# Mutating a minibinder against a Sulfurihydrogenibium OB-domain protein

The target is a transport-associated OB type 1 domain-containing protein from Sulfurihydrogenibium, or possibly one domain of it.

Target sequence: MNTVEGILESFVTADTISNLKIKTELGEFYCLVLETPQTAEYIKVGKNLKLLLKEGDFILTRERIYPFNSFEAKVKEVEVSEILVRVKLTSGKYEFVALITKQEFEHLSIKPEDYVFLFVKATNIILEV

Starting binder, 71 residues: SVAAEKSQLLSKALTKAIELLKDAERAGNREMAEDLANLVRKHVARYPDIKRKVLREATPAQRAILRKVLQ

This is the structural model for those sequences.
Amino acid sequence: MNTVEGILESFVTADTISNLKIKTELGEFYCLVLETPQTAEYIKVGKNLKLLLKEGDFILTRERIYPFNSFEAKVKEVEVSEILVRVKLTSGKYEFVALITKQEFEHLSIKPEDYVFLFVKATNIILEV
Amino acid sequence: SVAAEKSQLLSKALTKAIELLKDAERAGNREMAEDLANLVRKHVARYPDIKRKVLREATPAQRAILRKVLQ
């Protein structure tokens, strides 16, 4: 499980859903939740949050494609198996593990010391509050 | 009570997400359906009592959707 620390910068609530804008050292992350300020006390501007990011939820790209929920990271090592590849990366003070298919790994031609971009969907981010 | 109101709102949020998920599946919008399924999973993980309440009160169609998402 990968973690990133951030601060709730703003949010938009419509009916039962909130789109939370979280500022981190890696950039801005949007996180969707089925909570509102009325149902969840942590939804307050300035709240410190931890973003929990599953290893299998990253999309890796060679170029920056996504304007949010994306950050550059350096490949440190790769652990190749028959179908899956575990990629270890660093970005600033953070270490990440991404789990992708071998087909994706070969298509991207990822090697140690390469720089890549990681993206995670707003619906896939889990908050630890 | 405040606690009862919060519980009702959290239950409404889940039921509404299930209905939207049903609509996305009927429309063949696989990406939207997966996004809604993720929202449902996050919500029930945080509020297991809400999951139980909604399952008790759900229609057969709603119950089937929720159980499928949580497999």

The target's site centres on the hydrophobic residues L32 and L34 and the short helix from A122 to N124. Around them lie the charged D15, E35 and K121 and the threonines T16 and T39. The binder meets this surface mainly with helices 1 and 2.

All the complexes here are modelled, so structures and outcomes alike are predictions rather than measurements. Each step mutates the binder and compares the result with the baseline, the best design so far.

## Step 1: D35->N, V40->I, R46->Q, Y47->Q

Q: Up, down or flat: how do these mutations affect predicted binding?

A: Down, sharply. Binder D35 and R46, both in helix 2, form salt bridges with target K121 and E35. Their neutral replacements keep some hydrogen bonding but cannot pair charges, a likely cost. In the following loop, Q47 still hydrogen-bonds to target E35 but lacks the tyrosine's packing, while I40 loses a faint contact with target L34.

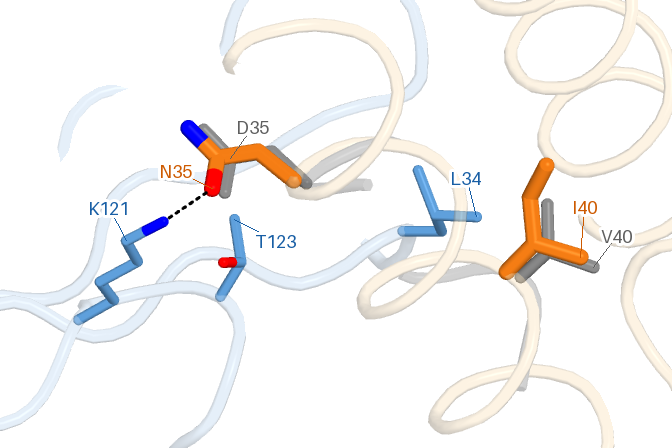
D35->N and V40->I near target L34, K121 and T123, with old side chains gray, new ones orange and target residues blue. Each close-up shows one of several predicted models, with close polar atoms joined by dashes; the text follows the consensus of the predictions, so the two can differ.

## Step 2: K6->H, L39->Y

Q: What verdict would you give this pair for binding the target?

A: Very unfavourable; predicted binding falls steeply, and the complex cannot be modelled reliably. Binder K6, in helix 1, only grazes the target, whereas L39, in helix 2, nestles against target L32, L34 and T123. A larger, hydroxyl-bearing ring may not fit there.

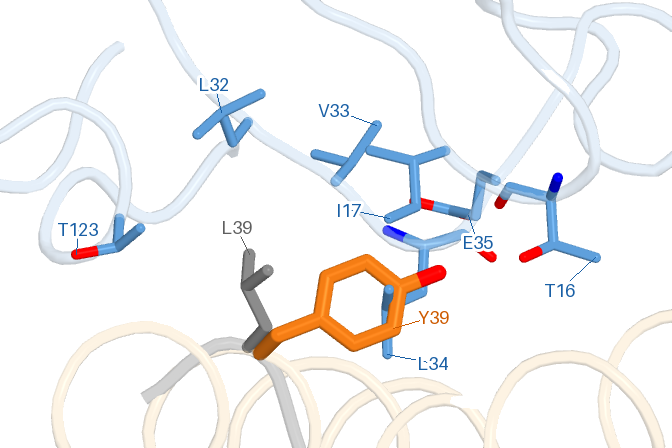
L39->Y, laid onto the earlier design's pose, near target L32, L34 and T123.

## Step 3: L10->T, K12->H, V40->L, H43->Y

Q: Is this variant a worse binder than the baseline?

A: Yes, it is predicted to bind far worse, with no dependable placement. In the baseline, binder L10 and K12 rest on target T39 and T16, while H43 and, faintly, V40 meet target L34. The mutations could thin the packing of helix 1 and crowd helix 2, but their effects cannot be separated.

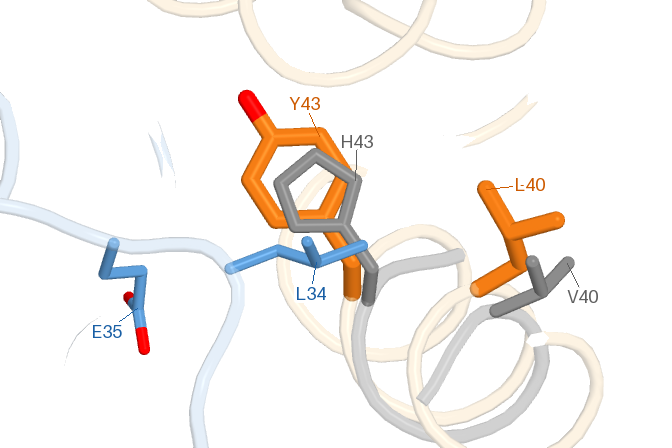
H43->Y and V40->L near target L34 and E35.

## Step 4: N38->V, K42->E

Q: True or false: with these mutations, the binder no longer binds as well as the baseline.

A: True, it is expected to bind much less well. Binder K42, in helix 2, donates hydrogen bonds to the backbone of target L32, T123 and I125. Glutamate cannot do that and keeps only the packing on target I126. V38 also gives up the asparagine's hydrogen bond to target N124 and most of its contact with T123. Both polar losses plausibly matter.

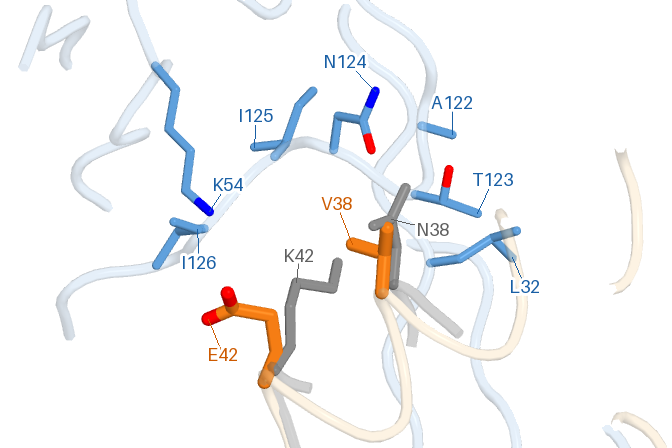
K42->E and N38->V near target L32, T123, N124, I125 and I126.

## Step 5: L10->Y, D35->Y, R46->F, Y47->R

Q: Do these mutations compromise binding relative to the baseline?

A: Yes, severely in the prediction, which finds no convincing binding mode. Aromatic rings at binder positions 35 and 46 cannot reproduce the salt bridges to target K121 and E35. The side chains resting on target T39 and E35, binder L10 and Y47, change too, so the blame may be shared.

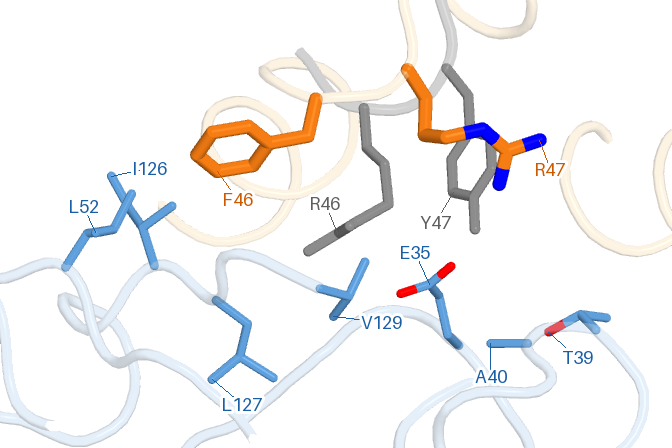
R46->F and Y47->R near target E35, L127 and V129.

## Step 6: L9->K, K12->Y, E31->Y, K42->W

Q: Does this set send predicted binding up, down or nowhere?

A: Far down, and the binder's position becomes uncertain. Tryptophan is bulky and probably cannot copy the hydrogen bonds from binder K42 to the target backbone. The set also removes the charge that binder E31 pairs with target K121, and replaces L9 and K12, which lie against target Q38, T39 and T16.

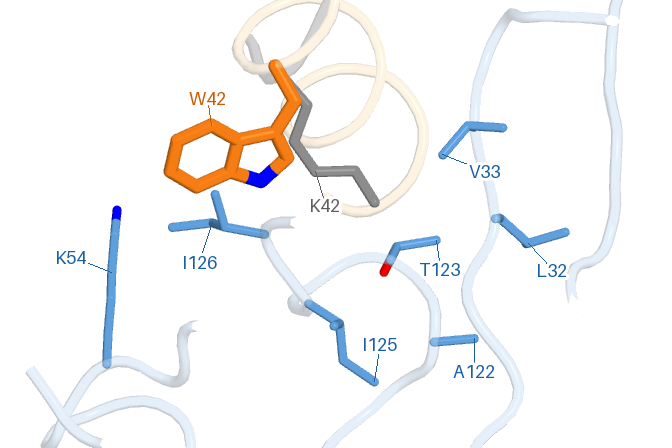
K42->W near target L32, T123, I125 and I126.

## Step 7: A17->L, D35->N, N38->Y, V40->F

Q: What is the verdict on this combination?

A: Strongly unfavourable; computed binding drops and no trustworthy complex emerges. Binder A17 and V40 lie near target L34, and N38 sits against target T123 and N124. Enlarging all three may prop the surfaces apart, while N35 removes the charge facing target K121.

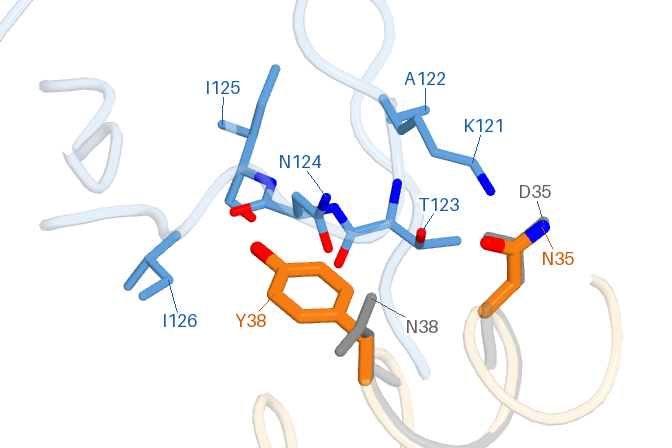
D35->N and N38->Y, laid onto the earlier design's pose, near target K121, T123 and N124.

## Step 8: L36->F, N38->S

Q: Does this pair leave the binder worse than the baseline?

A: No, it is predicted to bind better, and both mutations enter the baseline. Serine at binder position 38 is small and polar, and like asparagine it lies against target T123 and hydrogen-bonds to N124. Position 36, also in helix 2, has no lasting target contact as either leucine or phenylalanine. The contacts therefore do not explain the gain, and neither mutation can claim it alone.

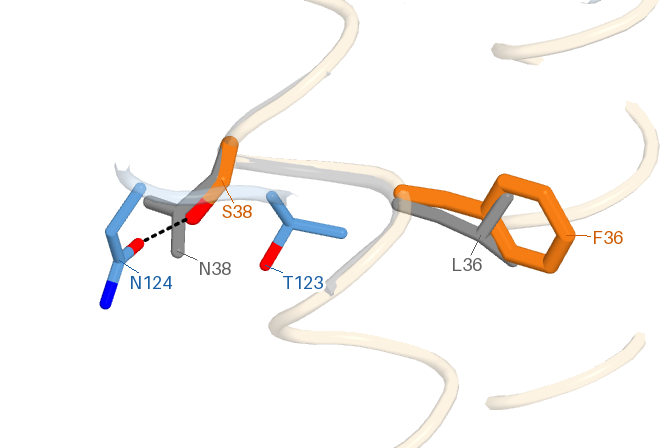
N38->S and L36->F, with target T123 and N124.

## Step 9: L10->H, K12->E, K16->R, D35->S

Q: True or false: this variant falls short of the new baseline.

A: True, its predicted binding is far weaker. In this baseline, binder K12 forms a salt bridge with target D15 and rests on T16; E12 does neither. S35 loses the salt bridge to target K121 and the hydrogen bond to T123. R16 preserves the pairing with target D15, and H10 adds a hydrogen bond to the backbone of target T39, but the losses apparently dominate.

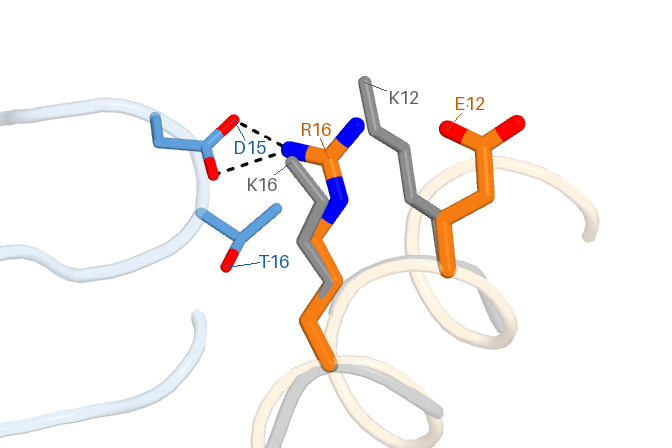
K16->R and K12->E near target D15 and T16.

## Step 10: S38->P, L39->K

Q: Do these neighbouring mutations compromise binding?

A: Yes, the model shows a large loss. P38 gives up the serine's hydrogen bond to target N124, and proline may distort helix 2. K39 reaches the backbone of target L32 and I125 but brings a charge into a hydrophobic spot. Binder D35 and F36 gain contacts, while A17 leaves target L34 and K42 loses its bond to target L32, suggesting a shifted interface.

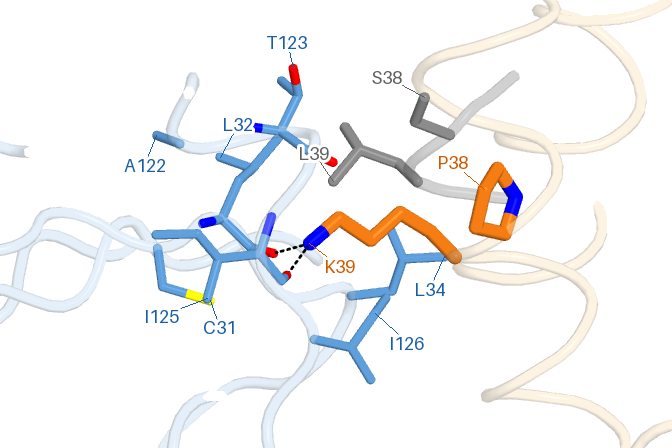
L39->K and S38->P near target L32, L34, T123, I125 and I126.

## Step 11: T15->D, K16->E, A17->I, R46->K

Q: Up, down or flat for predicted binding with this set?

A: Down, by a wide margin. Binder E16 loses the lysine's salt bridge to target D15 and may repel it, while I17 no longer meets target L34. K46 keeps a positive charge yet misses target E35 and the L127 backbone, merely brushing target Y42, so arginine's reach and shape may matter. Binder position 15 stays off the interface.

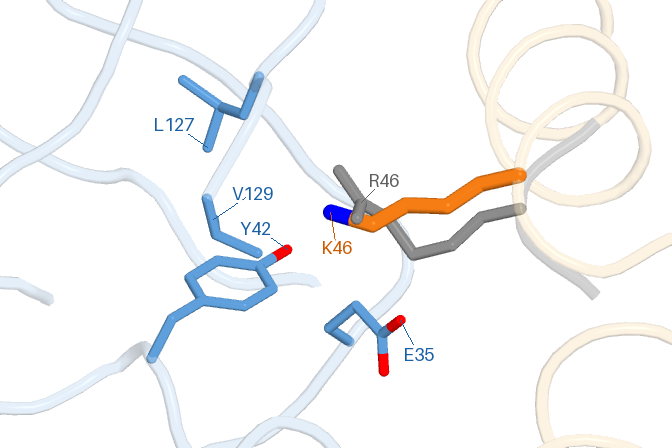
R46->K near target E35, Y42 and L127.

## Step 12: L9->D, E31->Y

Q: How would you judge this pair for binding?

A: Very unfavourable; expected binding falls a long way. Binder position 9 still lies against target T39, and position 31 only skims target K121 before and after, so the contacts offer little explanation. One possibility is that aspartate is costly to shield from water where leucine sits comfortably.

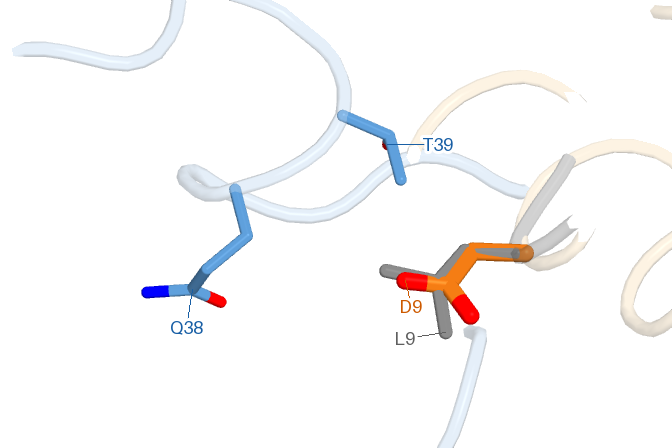
L9->D near target Q38 and T39.

## Step 13: E31->Y, L39->I

Q: Is the binder worse with these two mutations than the baseline is?

A: Yes, far worse in the prediction. Binder I39 touches the same target residues as leucine, L32, L34 and T123, and Y31 stays marginal at target K121. The contacts do not account for the drop. Isoleucine's branch near the backbone may fit less well, though E31->Y could contribute.

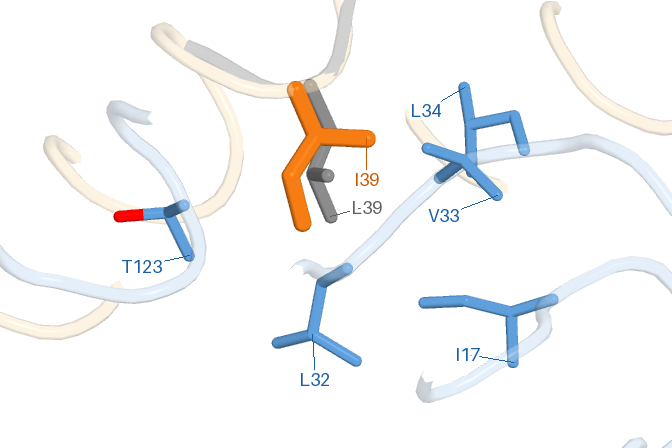
L39->I near target L32, L34 and T123.

## Step 14: E31->Y, D35->I

Q: True or false: this pair binds less well than the baseline.

A: True, predicted binding is plainly weaker. Binder I35 can form neither the salt bridge to target K121 nor the hydrogen bond to T123, and Y31 is out of steady contact. Binder S38 also loses its bond to target N124, though L39 picks up target V33. The drop is milder than in steps 12 and 13, hinting that E31->Y alone does not explain those.

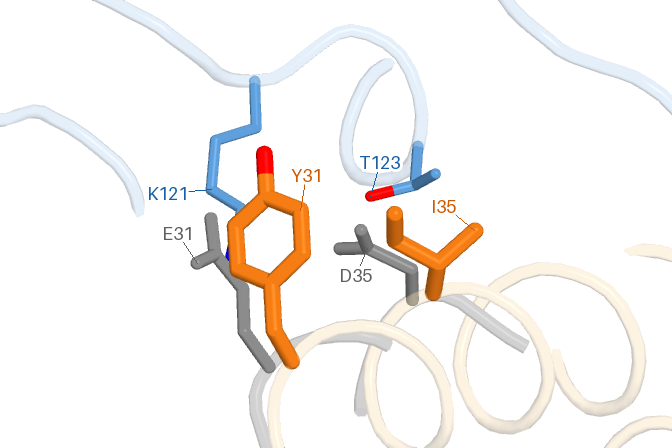
D35->I and E31->Y near target K121 and T123.

## Step 15: L9->F, R46->Y

Q: Does adding these aromatic rings compromise binding?

A: Yes, heavily; the prediction cannot settle on a complex. Tyrosine removes the charge with which binder R46 holds target E35, and may also miss the backbone of target L127. Phenylalanine keeps binder position 9 hydrophobic but could be too large beside target T39.

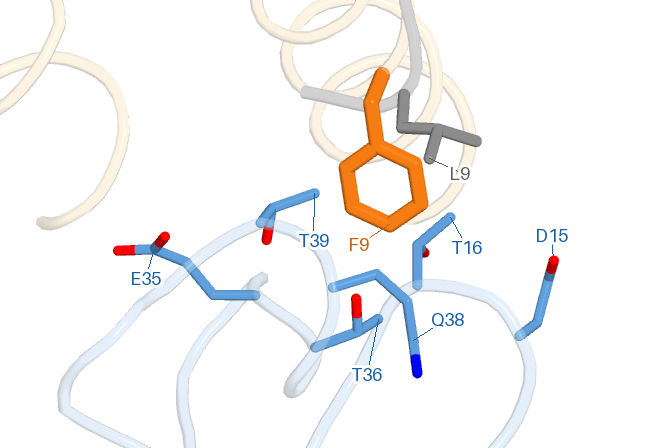
L9->F near target Q38 and T39.

## Step 16: L9->G, L10->M, H43->P, R46->T

Q: Which way does predicted binding move with these mutations?

A: Steeply down, with no reliable placement. Glycine strips away a side chain that rests on target T39, where binder L10 also changes. Proline replaces the histidine lying on target L34, and threonine cannot form a salt bridge with target E35. Glycine and proline may also destabilize their helices.

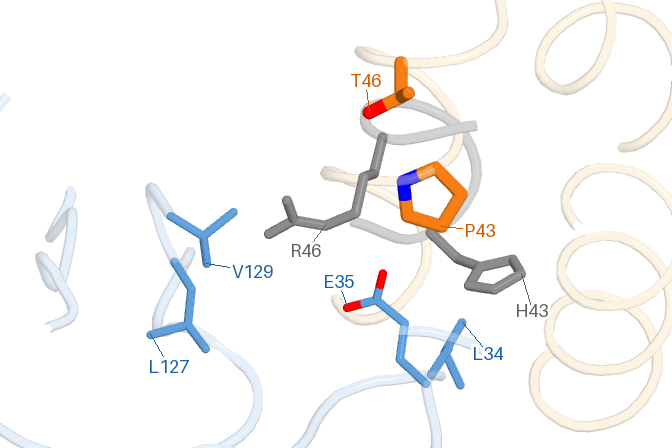
R46->T and H43->P near target L34, E35 and L127.

## Step 17: A13->G, L39->D

Q: What verdict does this pair earn?

A: Highly unfavourable; computed binding falls and the arrangement is left uncertain. Binder A13, in helix 1, tucks its methyl group against target T16 and L34, and glycine has none to offer. D39 would place a short, charged side chain beside target L32 and L34. Both probably erode the hydrophobic centre of the interface.

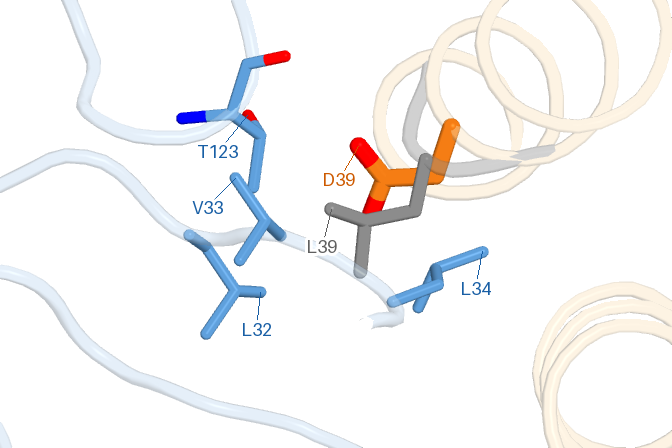
L39->D near target L32, L34 and T123.

## Step 18: L39->D, V40->A, K42->R, R46->A

Q: Is this variant a poorer binder than the baseline?

A: Yes, it is predicted to be much poorer, and no credible complex is found. Binder D39 again replaces the central leucine, A46 cannot pair with target E35, and A40 shortens a side chain near target L34. Amid these changes, it is impossible to tell whether R42 could supply the lysine's hydrogen bonds to the target backbone.

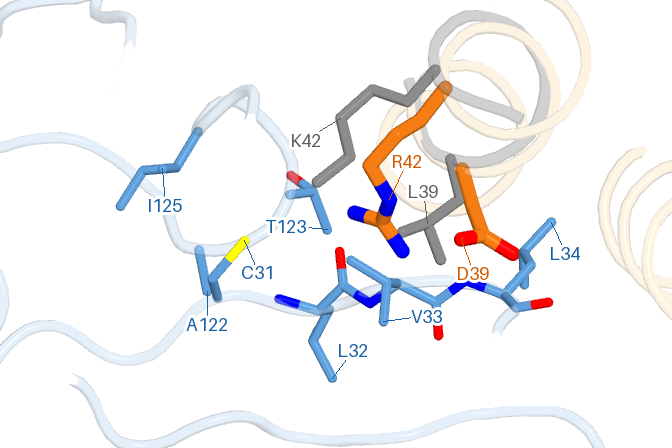
K42->R and L39->D, laid onto the earlier design's pose, near target L32, L34, T123 and I125.

## Step 19: D23->N, V40->I, H43->F, V44->S

Q: True or false: with these mutations, the binder no longer matches the baseline's strength.

A: False; it is predicted to bind better, and all four enter the baseline. Binder F43 lies on target L34 as histidine does, and its nonpolar ring may suit that leucine better. I40 still only grazes target L34, positions 23 and 44 have no lasting target contact, and binder K42 loses its packing on target I126. No new contact explains the gain, and no mutation is isolated.

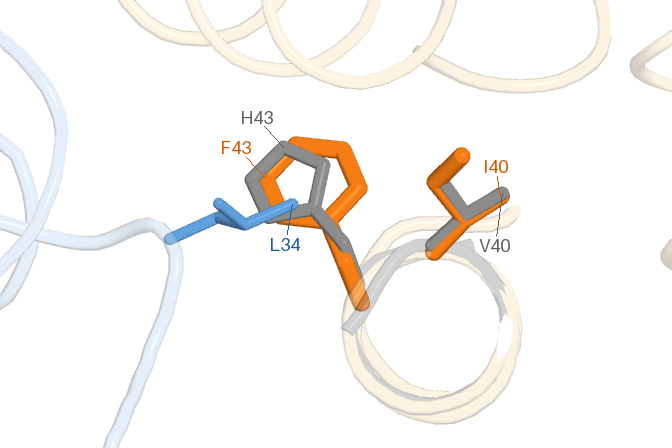
H43->F and V40->I beside target L34.

## The final design

The best design overall comes from step 19 and carries D23->N, L36->F, N38->S, V40->I, H43->F and V44->S. It is predicted to bind better than the starting binder, and its interface is modelled with confidence.

Final sequence: SVAAEKSQLLSKALTKAIELLKNAERAGNREMAEDFASLIRKFSARYPDIKRKVLREATPAQRAILRKVLQ

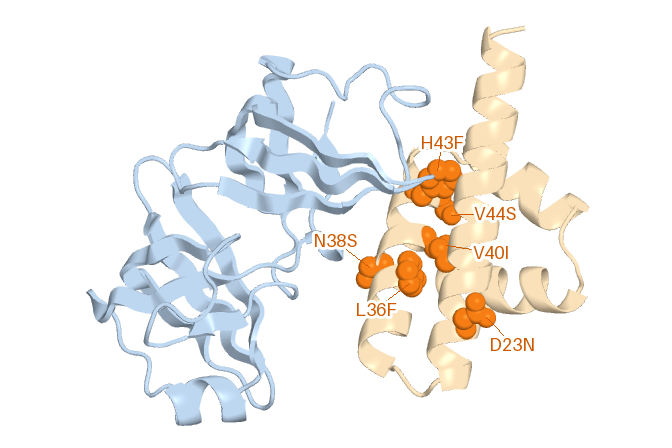
The whole final complex, with the target pale blue, the binder pale orange and side chains that differ from the start as orange spheres.

## What this target wants

The predictions favor a hydrophobic centre with polar anchors around it, though every step combines mutations, so each preference is an inference. Binder L39 covers target L32, L34 and T123, and every variant replacing it fares far worse, even with isoleucine. F43 and the small A17 also meet target L34. Along helix 1, L9 and L10 rest on target T39, and A13 on target T16.

The favored anchors are an acid at binder position 35 for target K121, a positive charge at 16 for target D15, lysine at 42 for the target backbone, and arginine at 46 for target E35 and the L127 backbone. Binder Y47 also holds target E35, and a small polar side chain at 38 suits target N124.

The modelled results argue against neutralizing or reversing the anchoring charges, putting charge at binder position 9 or 39, adding bulk at 17, 38 or 39, and placing glycine or proline in the contacting helices.